Engineer: The target is the quinol monooxygenase YgiN from Weissella soli: MSSIMYLIETTVKEENKAAALELIDRLVESTKKEAGAVDYHWSINGDKINIIEHYADNVATKLHLDGFAVNFGEDFSNLFDVHSCTVYGDPNAEVKEILDGFGAVYMTTVNGFVNSK

The starting binder is a nanobody, numbered sequentially along its chain: QVQLVESGGGLVQAGGSLRLSCAASESLSSDRWTGWFRQAPGPEREFVATISKSGRITYYRNSVKGRFTISRDNAKNTVYLQMNNMKPEDTAVYYCAAGRRLLFPSEKDFDYWGQGTQVTVSS

Predicted complex (target, then binder):
Amino acid sequence: MSSIMYLIETTVKEENKAAALELIDRLVESTKKEAGAVDYHWSINGDKINIIEHYADNVATKLHLDGFAVNFGEDFSNLFDVHSCTVYGDPNAEVKEILDGFGAVYMTTVNGFVNSK
Amino acid sequence: QVQLVESGGGLVQAGGSLRLSCAASESLSSDRWTGWFRQAPGPEREFVATISKSGRITYYRNSVKGRFTISRDNAKNTVYLQMNNMKPEDTAVYYCAAGRRLLFPSEKDFDYWGQGTQVTVSS
């Protein structure tokens, strides 16, 4: 099974920053409980907030994307401006259909490794 | 310009079933999702269900999950909402909507809207 990783780059307006940080906390706690969520990192530099995500396979990726869309999606879209989504891996058609909604660009693996632990 | 026409609304007793249909005036492009929203008196339209262009991916509001099923027949340019075990809180005007491929089933993500069909669930 192939890991699926992606980087999402966003900006957050200053008036939304406190609410955005609170939403990030809720997202981290929810994602931490998901089977197959390997890494889930939110990072900030000024008004930029980037998310590095790593899921074990297509099932884990879809589980996260489904839960995100229903439980957090409206709040996220109100607080964050998404500028790019770069996907590392080869998601199946079902996962690609969802990620294309972020304007995803898919990068073909040239070389690399993922440790199981 | 795509036009969406809802049908199948009406009065139903609690526990009953209705099936809503949403017919599109022309075939939607392959990057379109179709969904159902509803509006009760007072608050904003709320998401009910959405289905991907392929029909493979569906999302449901938690309160209707297991009771409602969204499906599509692309040969007829029609999307259906089967509503079972209906409750008085399902009473609303139901709107069909279509939009671009979307990550988050939010009202603002849909470009085309129908005129709505009233669904009333009596106790």

Where does it sit?

Analyst: On a mostly helical surface. In CDR2, S52 and S54 hydrogen-bond to target E97, I57 lies against E94, E97 and I98, and Y59 hydrogen-bonds to D66. In CDR3, L103 meets target I98 and F102, and F104 meets G73. These structures, and every verdict on whether binding rises, falls or holds, come from computation rather than measurement. Each variant is compared with the template, the best design so far.

Engineer: What does P105M in CDR3 do?

Analyst: It is expected to enhance affinity, and becomes the template. Proline only grazes target A69, whereas the longer, hydrophobic methionine rests on V70. Binder F104 also gains a backbone hydrogen bond with target E74, perhaps because the loop is freer.

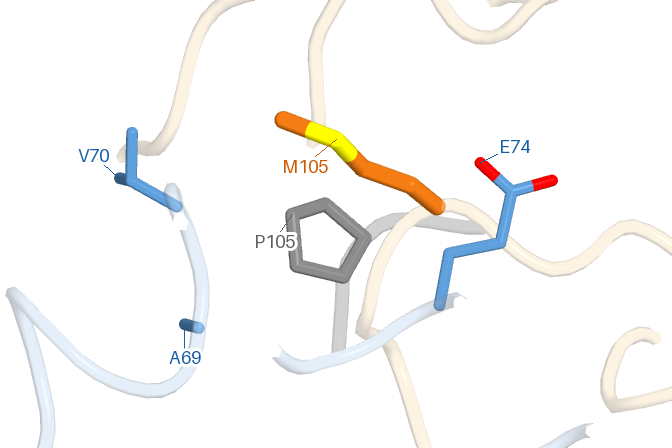
P105M near target A69, V70 and E74, with the old side chain gray, the new one orange and target residues blue. Dashes in these pictures mark polar contacts in a single prediction; some don't hold up in repeat predictions, and the text doesn't count them.

Engineer: And R56V in CDR2?

Analyst: It is predicted to be tolerated, with no clear gain, so the template stays. Valine keeps arginine's contact with target E94 but gives up the salt bridge to E97, suggesting that this charge pair is dispensable.

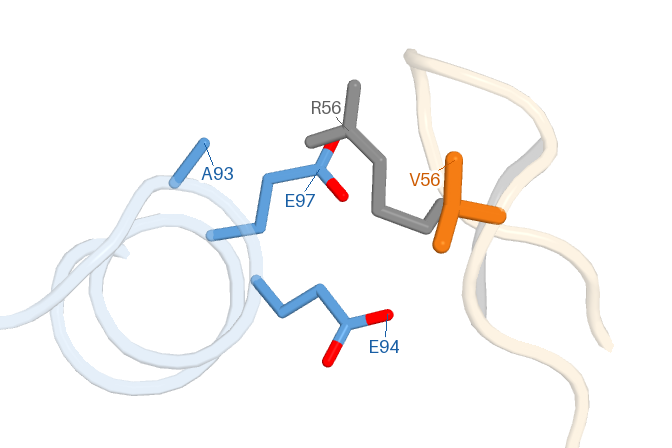
R56V beside target A93, E94 and E97.

Engineer: What about S54F, Y59I and F104Y together?

Analyst: They are predicted to be severely damaging, leaving no reliable placement on the target. The first two mutations remove hydroxyls that bond to target E97 and D66, while the third adds one to a ring lying against F68, G73 and F102. Any could be responsible.

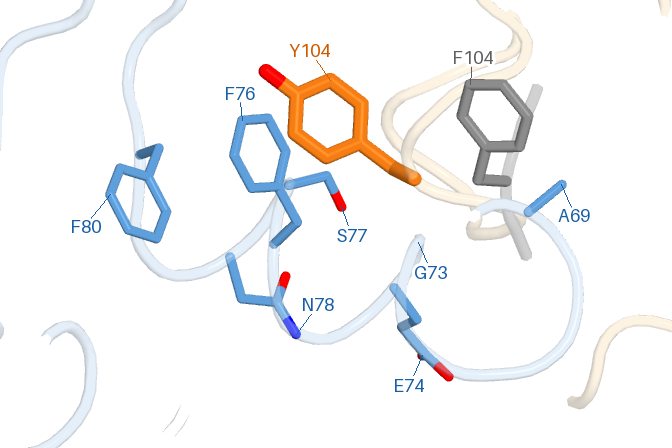
F104Y overlaid on the template's pose, near target A69, G73, E74 and F76.

Engineer: How do K53R, R101D, L102G and F110Y fare?

Analyst: The modelled interface improves, and all four enter the template. Binder R53 keeps the backbone hydrogen bond to target E97, D101 only brushes the target, and Y110 makes no lasting contact. Binder G102, replacing a loosely engaged leucine, forms a backbone hydrogen bond with target G101, so flexibility may help the loop approach. Binder K108 gains a bond to the backbone of target S77, while F104 loses its hold on F68, G73 and E74. No mutation can be credited alone.

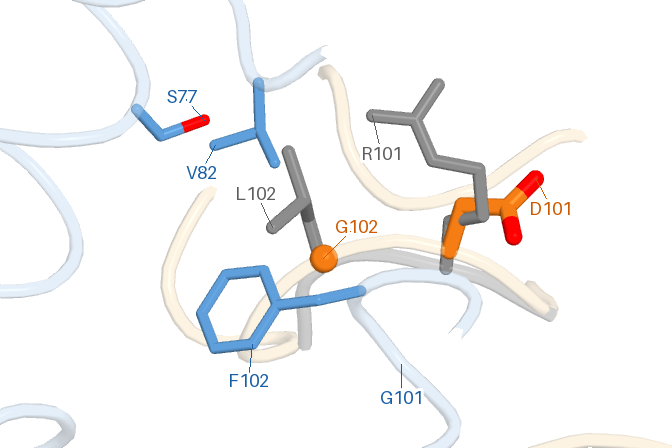
L102G and R101D near target S77, V82, G101 and F102.

Engineer: Suppose we make S52T, R53D and D101L.

Analyst: That is expected to hurt. Threonine preserves the hydrogen bond to target E97, and leucine settles against target G101. However, binder D53 loses the backbone bond to E97 and brings a negative charge close to it. Repulsion is a plausible cause, though it isn't isolated.

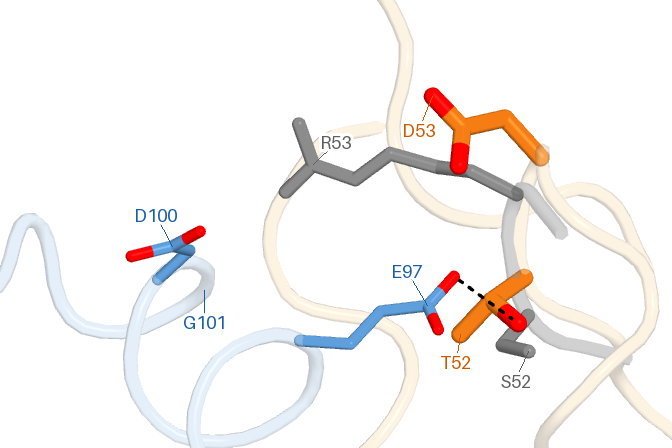
S52T and R53D near target E97, D100 and G101.

Engineer: What about D101G alone?

Analyst: It is computed to be strongly unfavorable. The binder loses a faint contact with target G101, and its Y59 slips off target V70, which hardly explains so large a drop. A second consecutive glycine may make CDR3 too mobile.

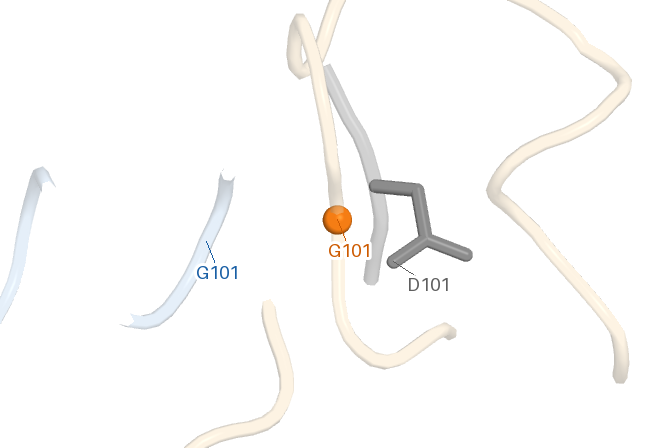
Binder mutation D101G beside target G101.

Engineer: And S52I?

Analyst: It is expected to reduce affinity sharply. Isoleucine still touches target E97 but cannot hydrogen-bond to its carboxylate, and binder S54 loses its backbone bond there too. That suggests position 52 needs a small polar group.

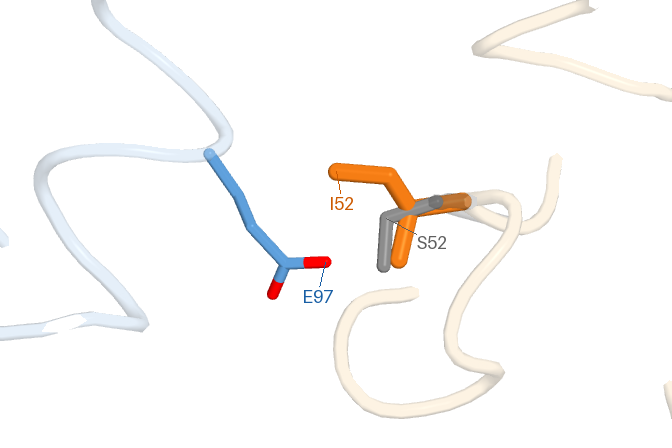
S52I beside target E97.

Engineer: What happens with W33H, S54Y, Y59L and L103I?

Analyst: The modelled interface deteriorates badly, and no dependable binding pose emerges. In the template, W33 of CDR1 covers target I98, L103 fits against F68, A69 and F102, and S54 and Y59 bond to E97 and D66. With hydrophobic and polar contacts altered at once, blame cannot be divided.

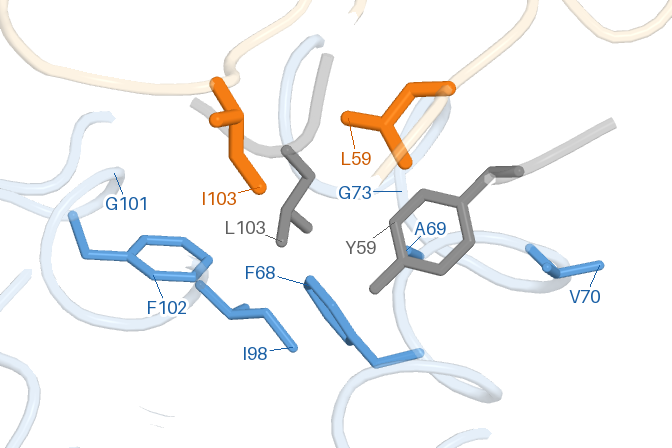
L103I and Y59L near target F68, A69, V70 and F102.

Engineer: How about S54T, Y59F and S106P?

Analyst: These are predicted to be highly damaging, and the pose is again uncertain. Phenylalanine lacks the hydroxyl that bonds to target D66, threonine adds bulk near E97, and proline restricts the backbone near S77 and N78. Each variant changing both S54 and Y59 has lost its pose, but none separates the two.

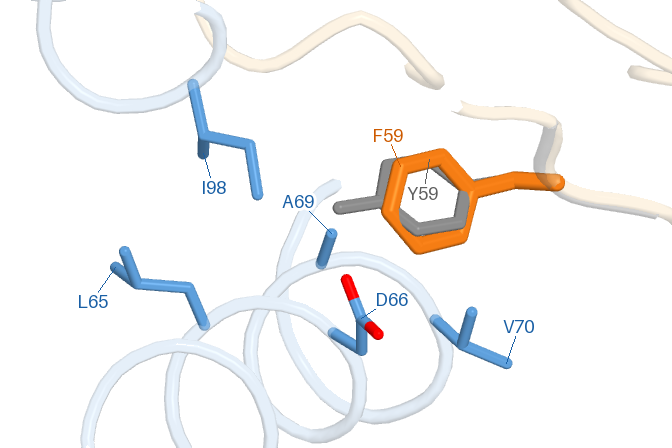
Y59F overlaid on the template's pose, near target D66, A69 and V70.

Engineer: What of R56V with I57T, G99I and M105L?

Analyst: The combination is computed to be unfavorable. Binder T57 leaves target E94 and I98 for K62, L105 keeps A69 but loses V70, and I99 makes no stable contact. Since R56V was tolerated on an earlier template, the other mutations are likelier causes, possibly through poorer hydrophobic packing.

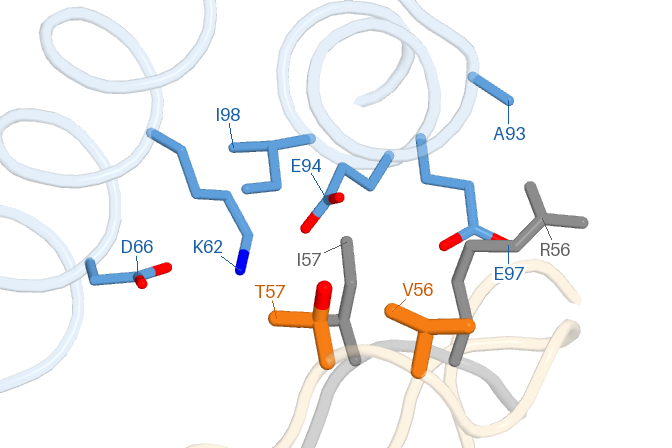
I57T and R56V near target K62, E94, E97 and I98.

Engineer: And S52K, G55V, K108L and D109L?

Analyst: They are expected to hurt greatly, and the binder cannot be placed with confidence. Lysine could pair with target E97, but may be too long for serine's niche. Valine may strain the CDR2 turn, and the leucines remove polar side chains near target S77, including the hydrogen-bonding K108.

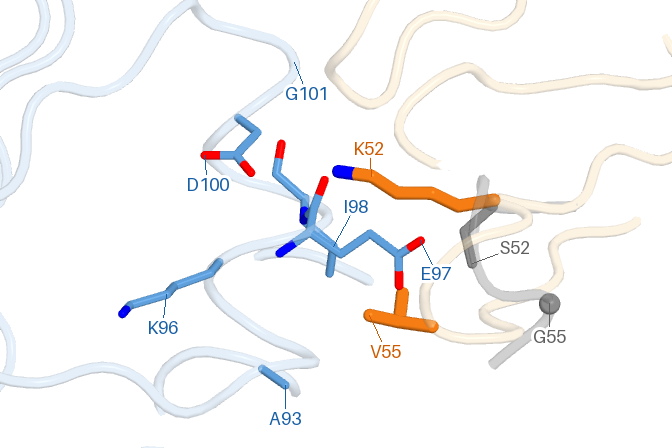
S52K and G55V overlaid on the template's pose, near target K96, E97 and I98.

Engineer: What do D101F, L103S and S106I do?

Analyst: They are expected to reduce affinity substantially. Binder F101 gains contact with target F102, and I106 with E74 and S77. But serine at 103 merely skims the surface, where leucine nestled against target F68, A69 and F102. Losing that hydrophobic cover may outweigh the gains.

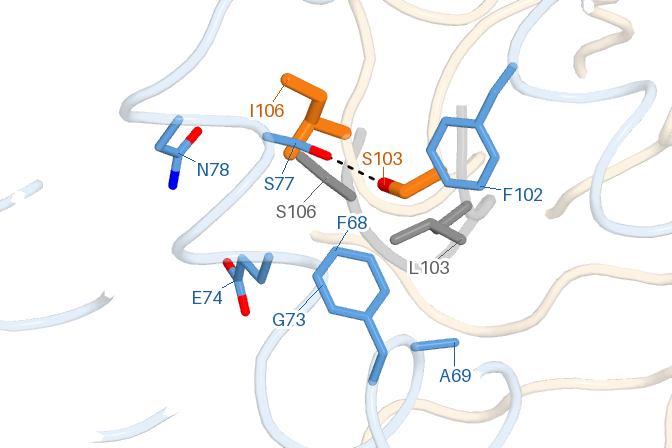
L103S and S106I near target F68, A69, E74, S77 and F102.

Engineer: What about G99A by itself?

Analyst: The modelled interface deteriorates. Neither residue holds a contact with the target, so the effect is probably indirect, through CDR3's shape. Binder L103 trades target A69 for S77, M105 reaches G73, and S106 bonds to N78. New contacts evidently don't guarantee improvement.

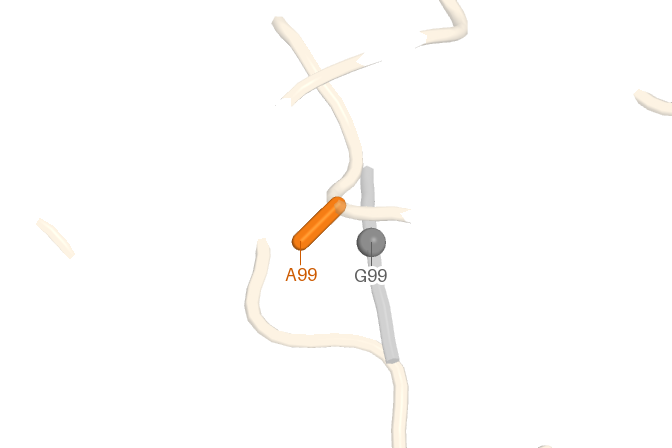
G99A, with no target residue close enough to draw.

Engineer: How do W33N, R56I, D101S and K108S compare?

Analyst: They are predicted to be damaging. Binder N33 and S108 lose their predecessors' contacts with target I98 and S77, respectively, and I56 gives up the E97 salt bridge. The backbone bond from binder G102 also disappears. New packing by I56 on target A93 and S101 on target G101 apparently doesn't compensate.

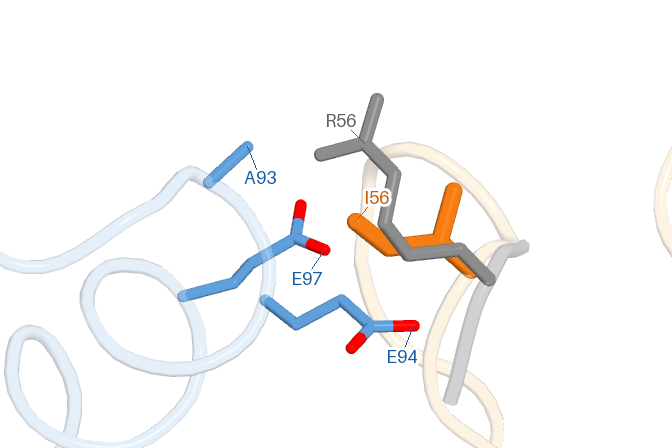
R56I beside target A93, E94 and E97.

Engineer: And D31F in CDR1?

Analyst: It is computed to be very unfavorable. Neither side chain engages the target steadily, yet binder L103 loses target F68 and A69. Replacing a charge with a bulky ring may disturb the loops, but the contacts don't show how.

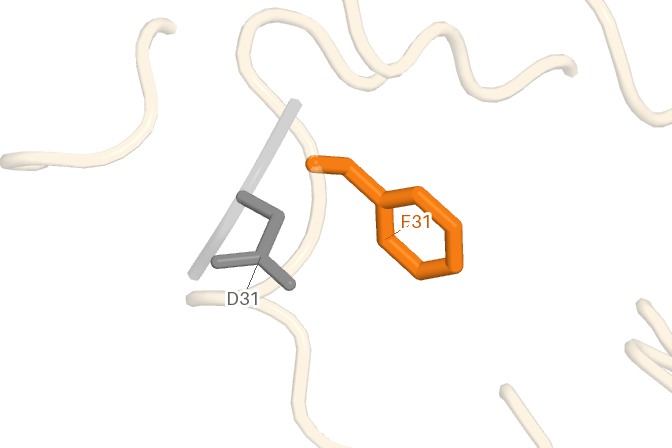
D31F, with no target residue near enough to show.

Engineer: What about S29L, G99A and M105Y?

Analyst: Together they are predicted to be advantageous, and become the template. Where methionine touched target A69 and V70, tyrosine spans F68, A69, G73 and F102, a nonpolar patch suited to a broad ring. Binder L103 replaces G102 in bonding to the backbone of target G101, and S106 bonds to N78. Binder L29 and A99 make no persistent contacts. Because G99A alone was unfavorable, tyrosine is a plausible source of the gain, though it isn't isolated.

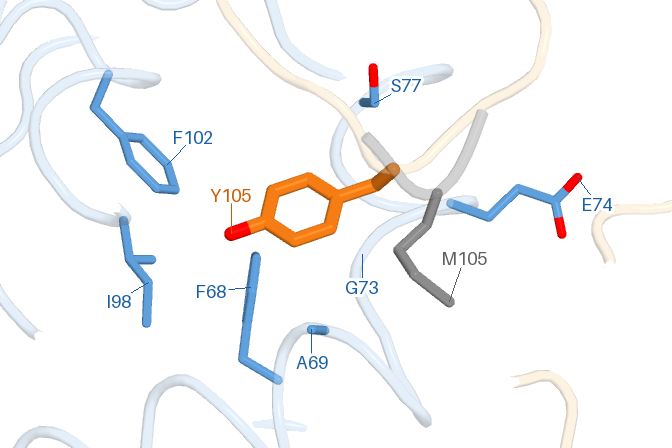
M105Y near target F68, A69, G73 and F102.

Engineer: What does D31F do on this template?

Analyst: It is expected to hurt here as well. Phenylalanine still finds no steady partner, while backbone hydrogen bonds from binder R53 to target E97 and binder L103 to target G101 vanish. The effect again looks indirect.

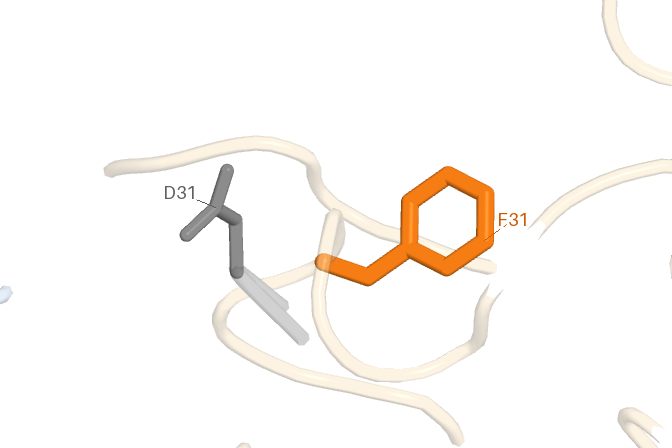
D31F on the updated template, with no target residue within drawing range.

Engineer: Which design is best overall?

Analyst: The one carrying S29L, K53R, G99A, R101D, L102G, P105Y and F110Y. Its interface is confidently modelled, and it is predicted to bind far better than the start: QVQLVESGGGLVQAGGSLRLSCAASESLLSDRWTGWFRQAPGPEREFVATISRSGRITYYRNSVKGRFTISRDNAKNTVYLQMNNMKPEDTAVYYCAAARDGLFYSEKDYDYWGQGTQVTVSS

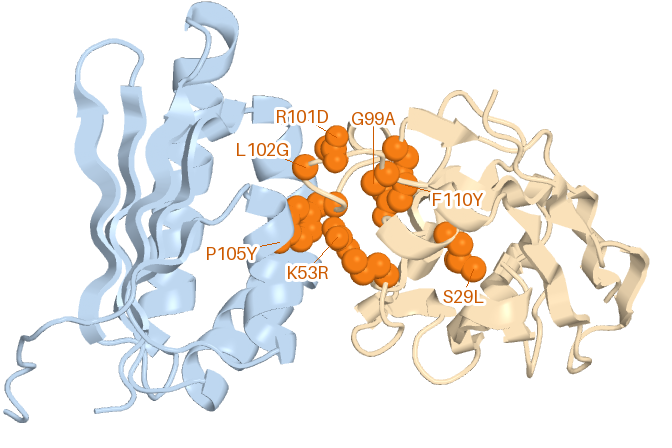
The final complex, with the target pale blue, the binder pale orange and side chains that differ from the start as orange spheres.

Engineer: So what does this target want from a binder?

Analyst: The predictions favor a polar CDR2 anchor beside a hydrophobic CDR3 patch. Small serines at 52 and 54 and the backbone at 53 hold target E97, while Y59 offers a hydroxyl to D66 and I57 covers I98. Leucine at 103 and tyrosine at 105 cover the surface around target F68 and F102, with polar S106 and D109 meeting N78 and S77. Position 56 can spare its charge.

The predictions disfavor isoleucine at 52, phenylalanine at 31 and glycine at 101 in the binder. Less certainly, since these came in combinations, they argue against an acidic residue facing target E97, shrinking binder W33 or L103, and changing S54 and Y59 together.